# Side-chain replacements in a minibinder against peptidoglycan-associated protein

The target was a bacterial peptidoglycan-associated protein. The site ran across exposed β-strands and neighbouring helices, with charged loops at either end. The binder was an 85-residue miniprotein that laid two helices over this surface.

Target sequence: MKQEEGMKPAQPGAPVETAATSTEAGGSFVVNLDRIYFDFDKFDITAPSRETLAKDAGIIKANPGVKVVIEGHCDERGTSEYNLALGERRASAAKKYLVSLGVDESRLYTISYGEEKPADAGHNEAAWAKNRRVQYSQE

Starting binder sequence: DDDDDEERERKKFLKKMRAQLKYMRRALKEVRNDPSYLRIIKKHAKKTLKRFKERFNERFGGDKGDGARIRFYFDDDEWYVYVEN

Computed backbone of the complex, before any changes:
Amino acid sequence: MKQEEGMKPAQPGAPVETAATSTEAGGSFVVNLDRIYFDFDKFDITAPSRETLAKDAGIIKANPGVKVVIEGHCDERGTSEYNLALGERRASAAKKYLVSLGVDESRLYTISYGEEKPADAGHNEAAWAKNRRVQYSQE
Amino acid sequence: DDDDDEERERKKFLKKMRAQLKYMRRALKEVRNDPSYLRIIKKHAKKTLKRFKERFNERFGGDKGDGARIRFYFDDDEWYVYVEN
Repeated sequence: MKQEEGMKPAQPGAPVETAATSTEAGGSFVVNLDRIYFDFDKFDITAPSRETLAKDAGIIKANPGVKVVIEGHCDERGTSEYNLALGERRASAAKKYLVSLGVDESRLYTISYGEEKPADAGHNEAAWAKNRRVQYSQE
Repeated sequence: DDDDDEERERKKFLKKMRAQLKYMRRALKEVRNDPSYLRIIKKHAKKTLKRFKERFNERFGGDKGDGARIRFYFDDDEWYVYVEN
């Protein structure tokens, strides 16, 4: 199942939502940044996630004044405190990668939701894979 | 015995809620001088509290609302959680 880079991602993941629209309204922007996903109990940035974050970095840099909250999320397995810490590590890893691509650190803030805001409330691997993610909030 | 089990499960729920609220309070304090982040984090905190209240009342509130309930009190950008029977 493992495939090299290029045309195929190496792991199954949730589809990337790409219907992004930037709207200017009185000096603030709304941009759509794509989620990234993690393996169980991991916070490393995978190769598909690096590609997604590179695109996101470009969008953020192209839209001055946008500030972004990076939300870390986990699936339900483990304790609440463990998953709060894991979500923070996931959000921090994404932030560090965006900063390494030239995004100003002051435009990024991290929070963790641990397991408390699942994208899919199911109790199976398909749901859990969708929940192990970083996603974004902005004004 | 059943009362002890319900009390144990209620304490577990409240511990989870308090851990999440602690993270949100830290975040609010860290962003208090940045209005953009403050508005975002306040909105998330309010939604998180509402969701915990709904889940708590559904699980522990009884069929006719005669069980335990959570109340939230806001004072000076702080919130407090009380459980009442």

All structures and effects on binding described here came from computation, not from experiment.

At the outset, the binder's first helix ran from target S80 and E81, past L84, to Y109. Its second helix covered target V69, Y109 and I111 and reached E116. Each step made replacements in the parent, the best binder up to that point, and was compared with it.

## Step 1: A19L+Y37W

A19L+Y37W outperformed the starting design in silico by a wide margin. In the first helix, A19 had touched target E81, and the longer leucine also reached S80. In the second, Y37 had rested against target K67, V69, L108 and Y109, hydrogen bonding to the backbone of S106, R107 and L108. Tryptophan kept only the S106 bond but spread over K67, V68 and R107 through Y109.

Binder I40, H44 and R51 also gained contacts, with target K67, V69 and K117 respectively. Broader packing probably explained the gain, though neither replacement could be credited alone. This design became the parent.

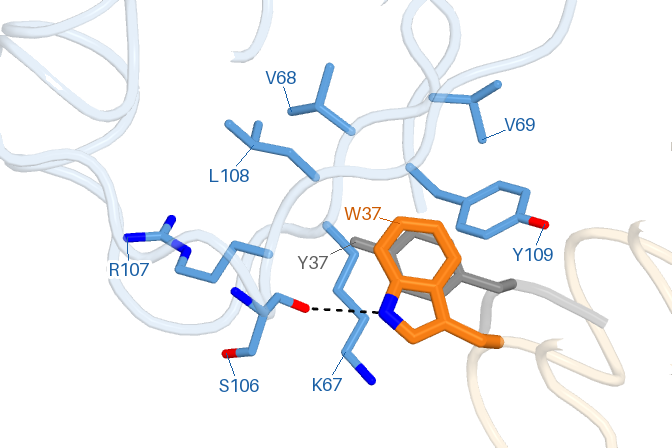
Y37W beside target K67, V68, V69 and S106 through Y109, with the old side chain gray, the new one orange and target residues blue. Throughout, dashed lines are the polar contacts of just the one model drawn; some don't hold up in repeat predictions, and the text doesn't count them.

## Step 2: D34S+I40A

D34S+I40A was predicted to destabilize the complex severely. D34, in the loop between the binder's helices, had formed a salt bridge with target K67, while I40 lay against K67 and E139. The variant could not be placed reliably. Removing both a charge and a hydrophobic surface plausibly loosened the hold around that lysine.

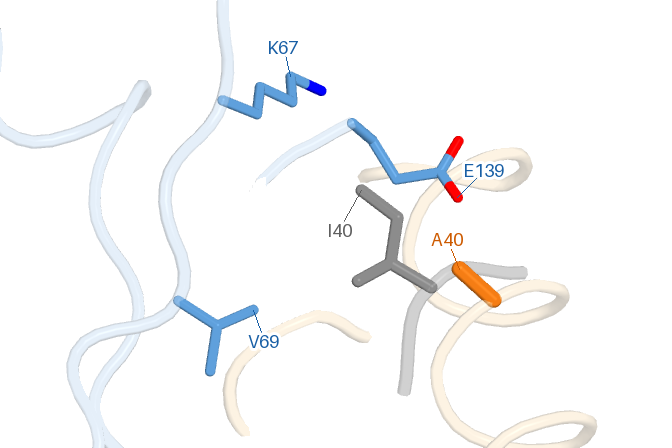
I40A, overlaid on the parent's pose, with target K67, V69 and E139.

## Step 3: V31A+I41M

V31A+I41M underperformed badly in silico. V31 and I41 had pressed on target Y109 from different helices, and no dependable binding mode emerged without them. Alanine is shorter and methionine more flexible, so the fit around the ring may have suffered.

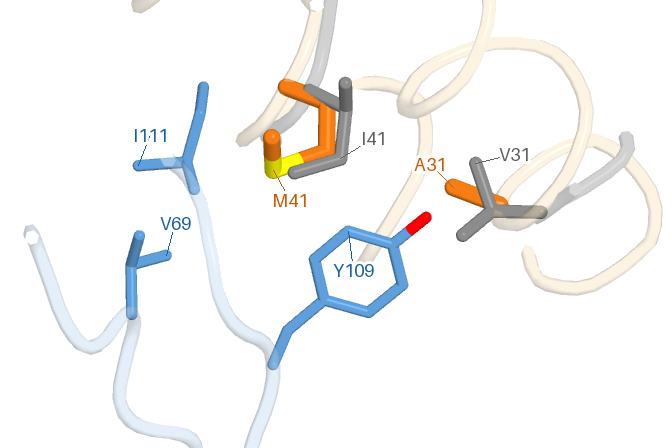
I41M and V31A near target V69, Y109 and I111.

## Step 4: V31I+R51G

V31I+R51G was predicted to be very harmful, and the binder's position became uncertain. V31 had touched target Y109, while R51 had hydrogen bonded to the E116 backbone and leaned on K117. Isoleucine might have crowded the tyrosine, or glycine, with no side chain and little helical preference, might have weakened the second helix.

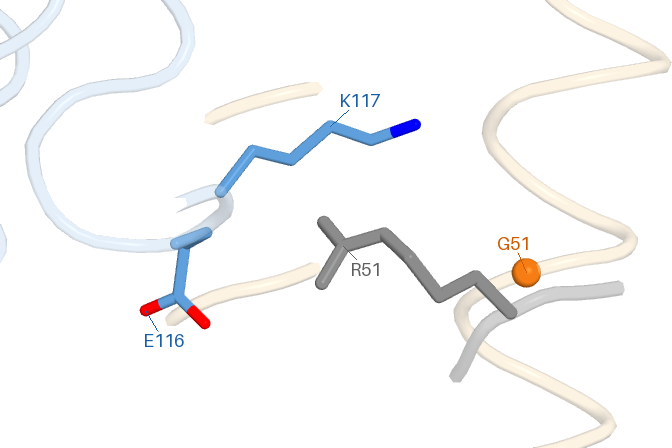
R51G next to target E116 and K117.

## Step 5: Y23K+W37N

With Y23K+W37N, the design fell far below the parent in silico. In the parent, Y23 covered target L84, I111 and S112 and hydrogen bonded to E88 and the S112 backbone. W37 covered the patch between K67 and Y109. No trustworthy pose was found, probably because a flexible lysine and a small amide could not stand in for broad aromatic faces.

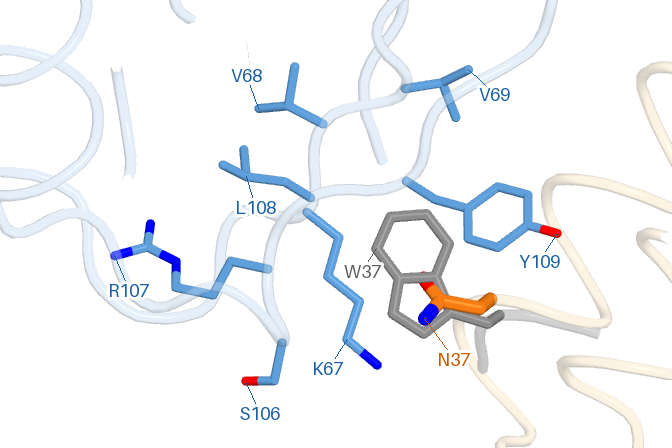
W37N, superposed on the parent's pose, with target K67, V68, V69 and S106 through Y109.

## Step 6: R39Q+R51Q

R39Q+R51Q was predicted to destabilize the complex. R39 had formed a salt bridge with target E139, whereas Q39 found no lasting partner. Q51 hydrogen bonded to target K117 but gave up arginine's bond to the E116 backbone, and binder W37 lost touch with V68. Weaker polar contacts along the second helix were a plausible cause. The parent was retained.

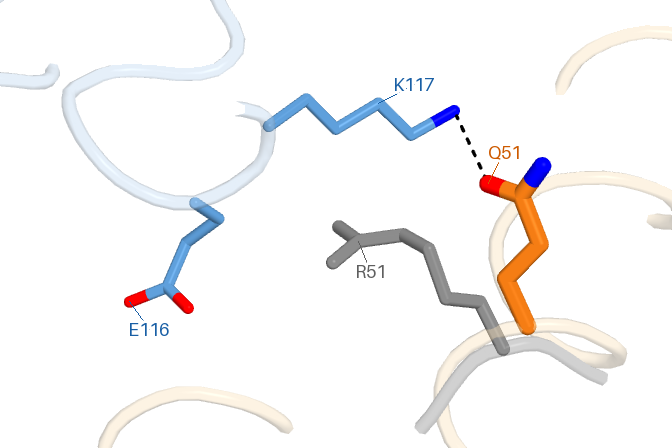
R51Q alongside target E116 and K117.

## Step 7: D34G+H44D

D34G+H44D heavily underperformed the parent in silico, with no well-defined pose. Glycine removed the charge that had paired with target K67. H44 had rested on target V69 and I111 while hydrogen bonding to Y113 and S137. Aspartate would have brought a short, charged group to that partly hydrophobic spot, where shedding water is likely to be costly.

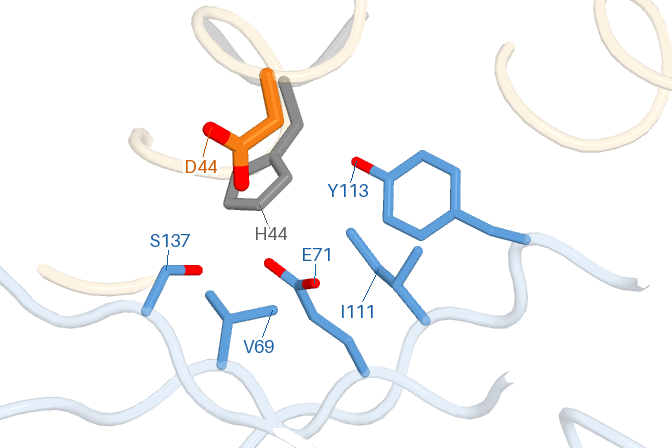
H44D, laid over the parent's pose, with target V69, E71, I111, Y113 and S137.

## Step 8: K15Y+T48L

K15Y+T48L was predicted to be harmless, performing about as well as the parent. K15 had only grazed target E81, and tyrosine hydrogen bonded to it. T48 had scarcely reached target Y113, and leucine packed against it. These added contacts brought no clear benefit, so neither replacement was carried forward.

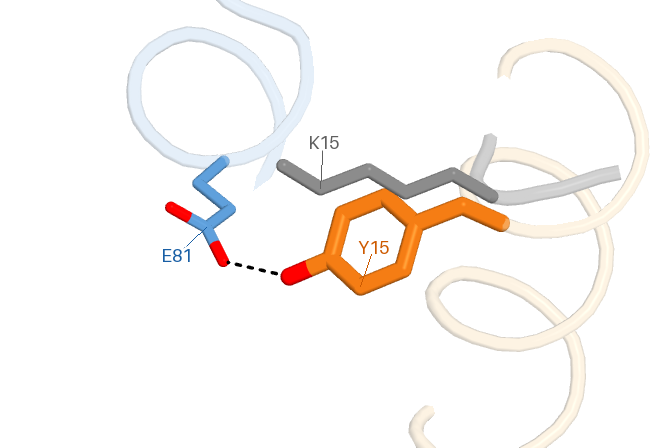
K15Y near target E81.

## Step 9: L21M+S36E

The prediction for L21M+S36E was a large loss of stability. Neither leucine nor methionine at 21 engaged the target consistently. S36 had hydrogen bonded to target K67, but glutamate merely lay against it, despite their opposite charges. Binder W37 gained target V69, while Y23 and M24 lost I111 and Y23 lost its S112 backbone bond. The first helix seemed to have shifted, although the local contacts did not show why.

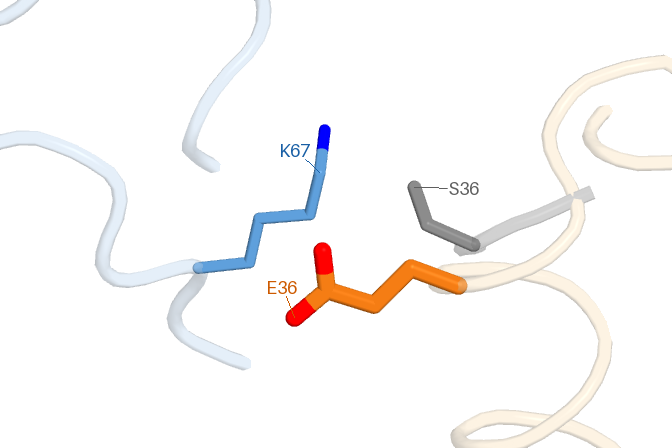
S36E beside target K67.

## Step 10: I40H+R55S

I40H+R55S was predicted to be strongly harmful. I40 had fitted against target K67 and E139, and R55 had formed a salt bridge with E116 at the opposite end of the site. The variant's placement was unresolved. A polar ring may have suited the isoleucine's space poorly, but the lost charge could also have contributed.

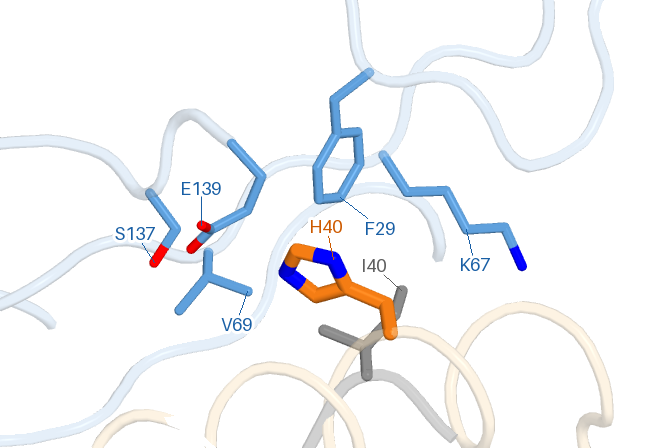
I40H with target F29, K67, V69, S137 and E139.

## Step 11: E30K+H44I

In silico, E30K+H44I underperformed by a long way and gave no convincing arrangement of the two chains. E30 had both packed against and hydrogen bonded to target Y109, and lysine cannot accept such a bond. Isoleucine at 44 suited target V69 and I111 in principle but could not reproduce histidine's hydrogen bonds to Y113 and S137.

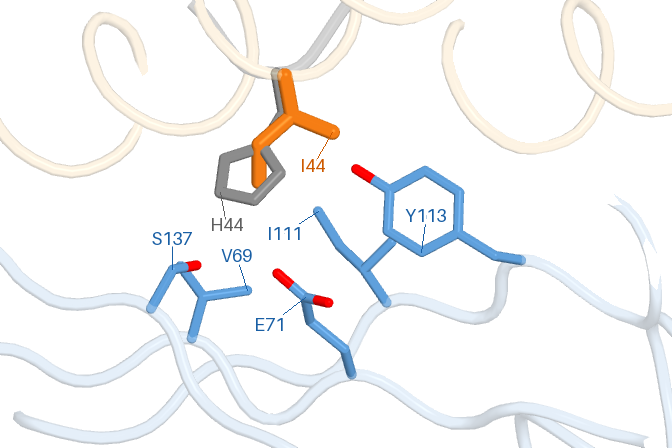
H44I, placed on the parent's pose, with target V69, E71, I111, Y113 and S137.

## Step 12: K16V+F52M

K16V+F52M was predicted to destabilize the complex greatly. K16 had paired with target E115 and lain against E116, whereas valine touched S80 instead. F52 had also rested on E116, and methionine made no persistent contact.

Elsewhere, binder Q20 gained target L84 and W37 gained V69, but L19 lost E81, and the hydrogen bonds from Q20 to the S112 backbone and from Y23 to E88 disappeared. Releasing the acidic loop from both helices apparently disturbed the neighbouring interface.

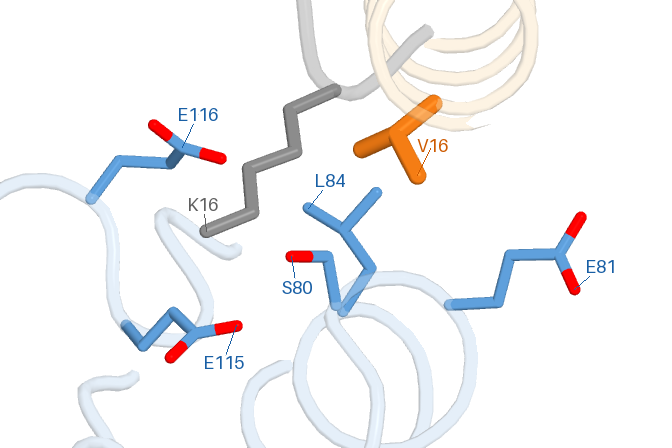
K16V among target S80, E81, L84, E115 and E116.

## Step 13: R39N+I40H

R39N+I40H left the design far behind the parent in silico, without a credible pose. Both original residues had met target E139, R39 through a salt bridge and I40 through packing that extended to K67. Asparagine is short and neutral, and histidine more polar than isoleucine. Every change at 40 had accompanied a large loss, suggesting a preference for isoleucine, though none was isolated.

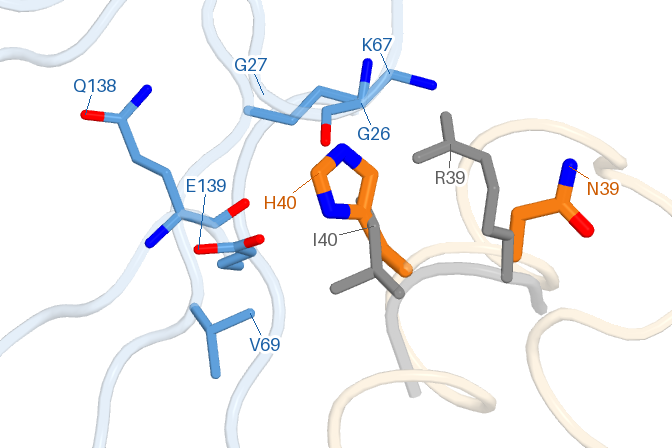
I40H and R39N with target G26, G27, K67, V69, Q138 and E139.

## Step 14: Y23L+H44W

Y23L+H44W was predicted to do substantial harm. Leucine kept the contact with target L84 but lost tyrosine's packing on I111 and S112 and its hydrogen bonds. W44 retained target I111 and the Y113 bond but lost V69 and S137. Binder K16 gained S80 and W37 gained V69, while Q20, M24 and I40 lost contacts with S112, I111 and E139 respectively. The centre of the site appeared to need a closely matched mix of ring surface and polar groups.

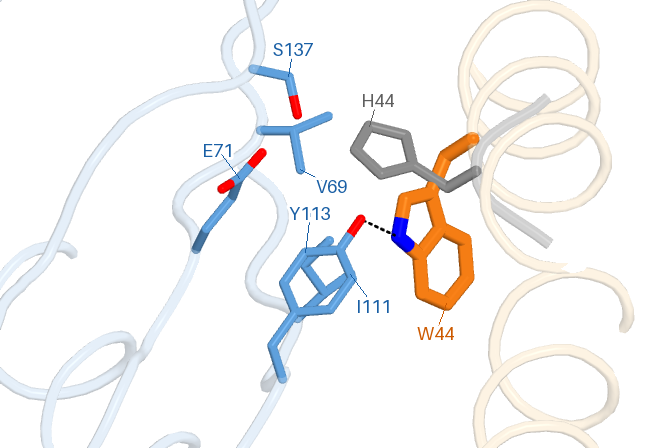
H44W against target V69, E71, I111, Y113 and S137.

## Step 15: R51Y+R55K

R51Y+R55K roughly matched the parent in silico. Tyrosine preserved arginine's hydrogen bond to the target E116 backbone and its packing on K117. K55 did not maintain the salt bridge to E116, while binder T48 gained packing and a hydrogen bond with target Y113. The bridge was therefore probably dispensable or compensated for. The parent stayed unchanged.

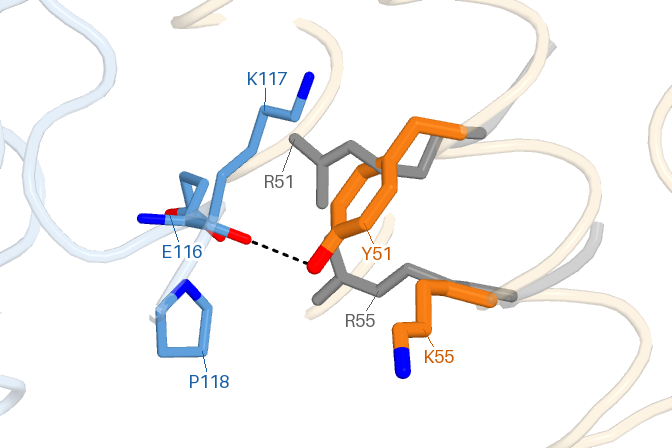
R51Y and R55K near target E116, K117 and P118.

## Step 16: E30Q+I41K

E30Q+I41K was predicted to be highly destabilizing, and its docking was ambiguous. E30 and I41 had both contacted target Y109. Glutamine can still hydrogen bond, but lysine would have put a charge against the hydrophobic strand surface. That made I41K the likelier cause, although the pair could not prove it.

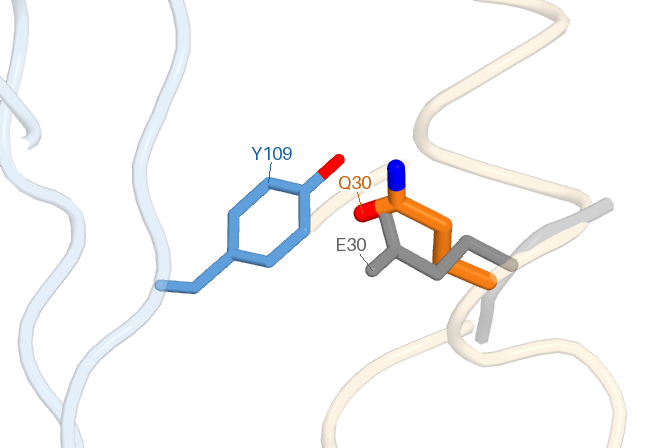
E30Q next to target Y109.

## Step 17: K16R+E54R

K16R+E54R outperformed the parent in silico. K16 had formed a salt bridge with target E115 and packed on E116, whereas arginine bridged directly to E116. Its broad guanidinium group may have suited this acidic loop better. Neither residue at 54 held a target contact, though the charge reversal could have acted at a distance or within the helix. Both replacements were kept.

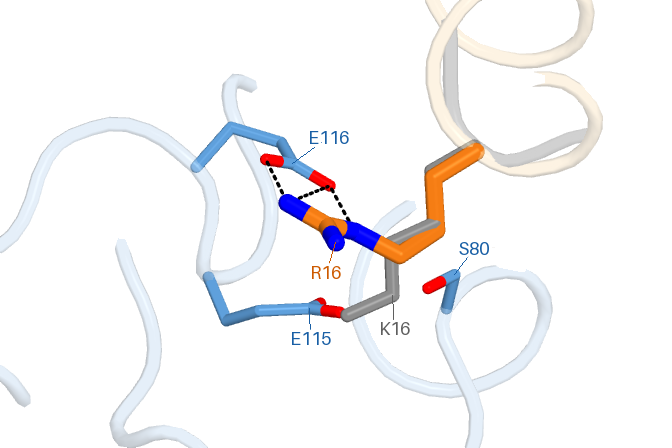
K16R with target S80, E115 and E116.

## The final design

The best design overall carried K16R+A19L+Y37W+E54R. It far outperformed the starting binder in silico, and its interface was predicted with confidence.

Final binder sequence: DDDDDEERERKKFLKRMRLQLKYMRRALKEVRNDPSWLRIIKKHAKKTLKRFKRRFNERFGGDKGDGARIRFYFDDDEWYVYVEN

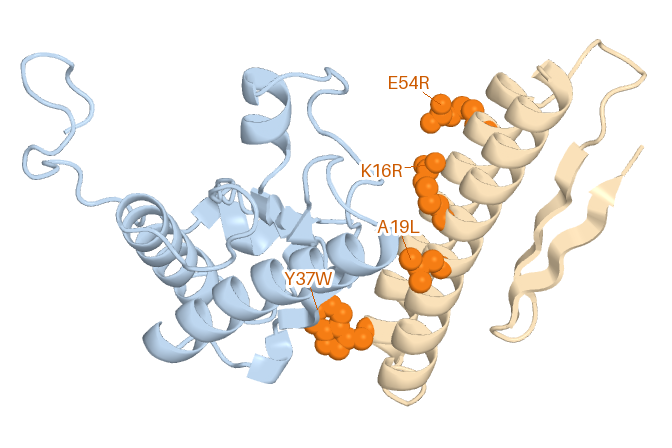
The whole final complex, with the target pale blue, the binder pale orange and side chains that differ from the start as orange spheres.

## What this target wanted from a binder

Because replacements always came in pairs, the preferences at single positions remained inferences. The predictions favored a hydrophobic centre, with binder A27, V31 and I41 around target Y109, M24 and I41 on I111, and leucine at 19 against the S80 to L84 helix. They also favored rings that both packed and hydrogen bonded: Y23 by target L84, E88 and S112, W37 across K67 and S106 to Y109, and H44 between V69 and Y113.

Toward one edge, the favored design kept E30 on target Y109 and S36 and I40 against K67. At the other, it met target E116 with arginine at 16 and phenylalanine at 52. Positions 15, 48, 51 and 55 appeared more tolerant, at least of certain substitutes.

The predictions argued against replacing the central rings, putting charge at 41 or 44, shrinking or adding polarity to the aliphatic contacts, introducing glycine, and stripping the charged partners of target K67 and the E115–E116 loop.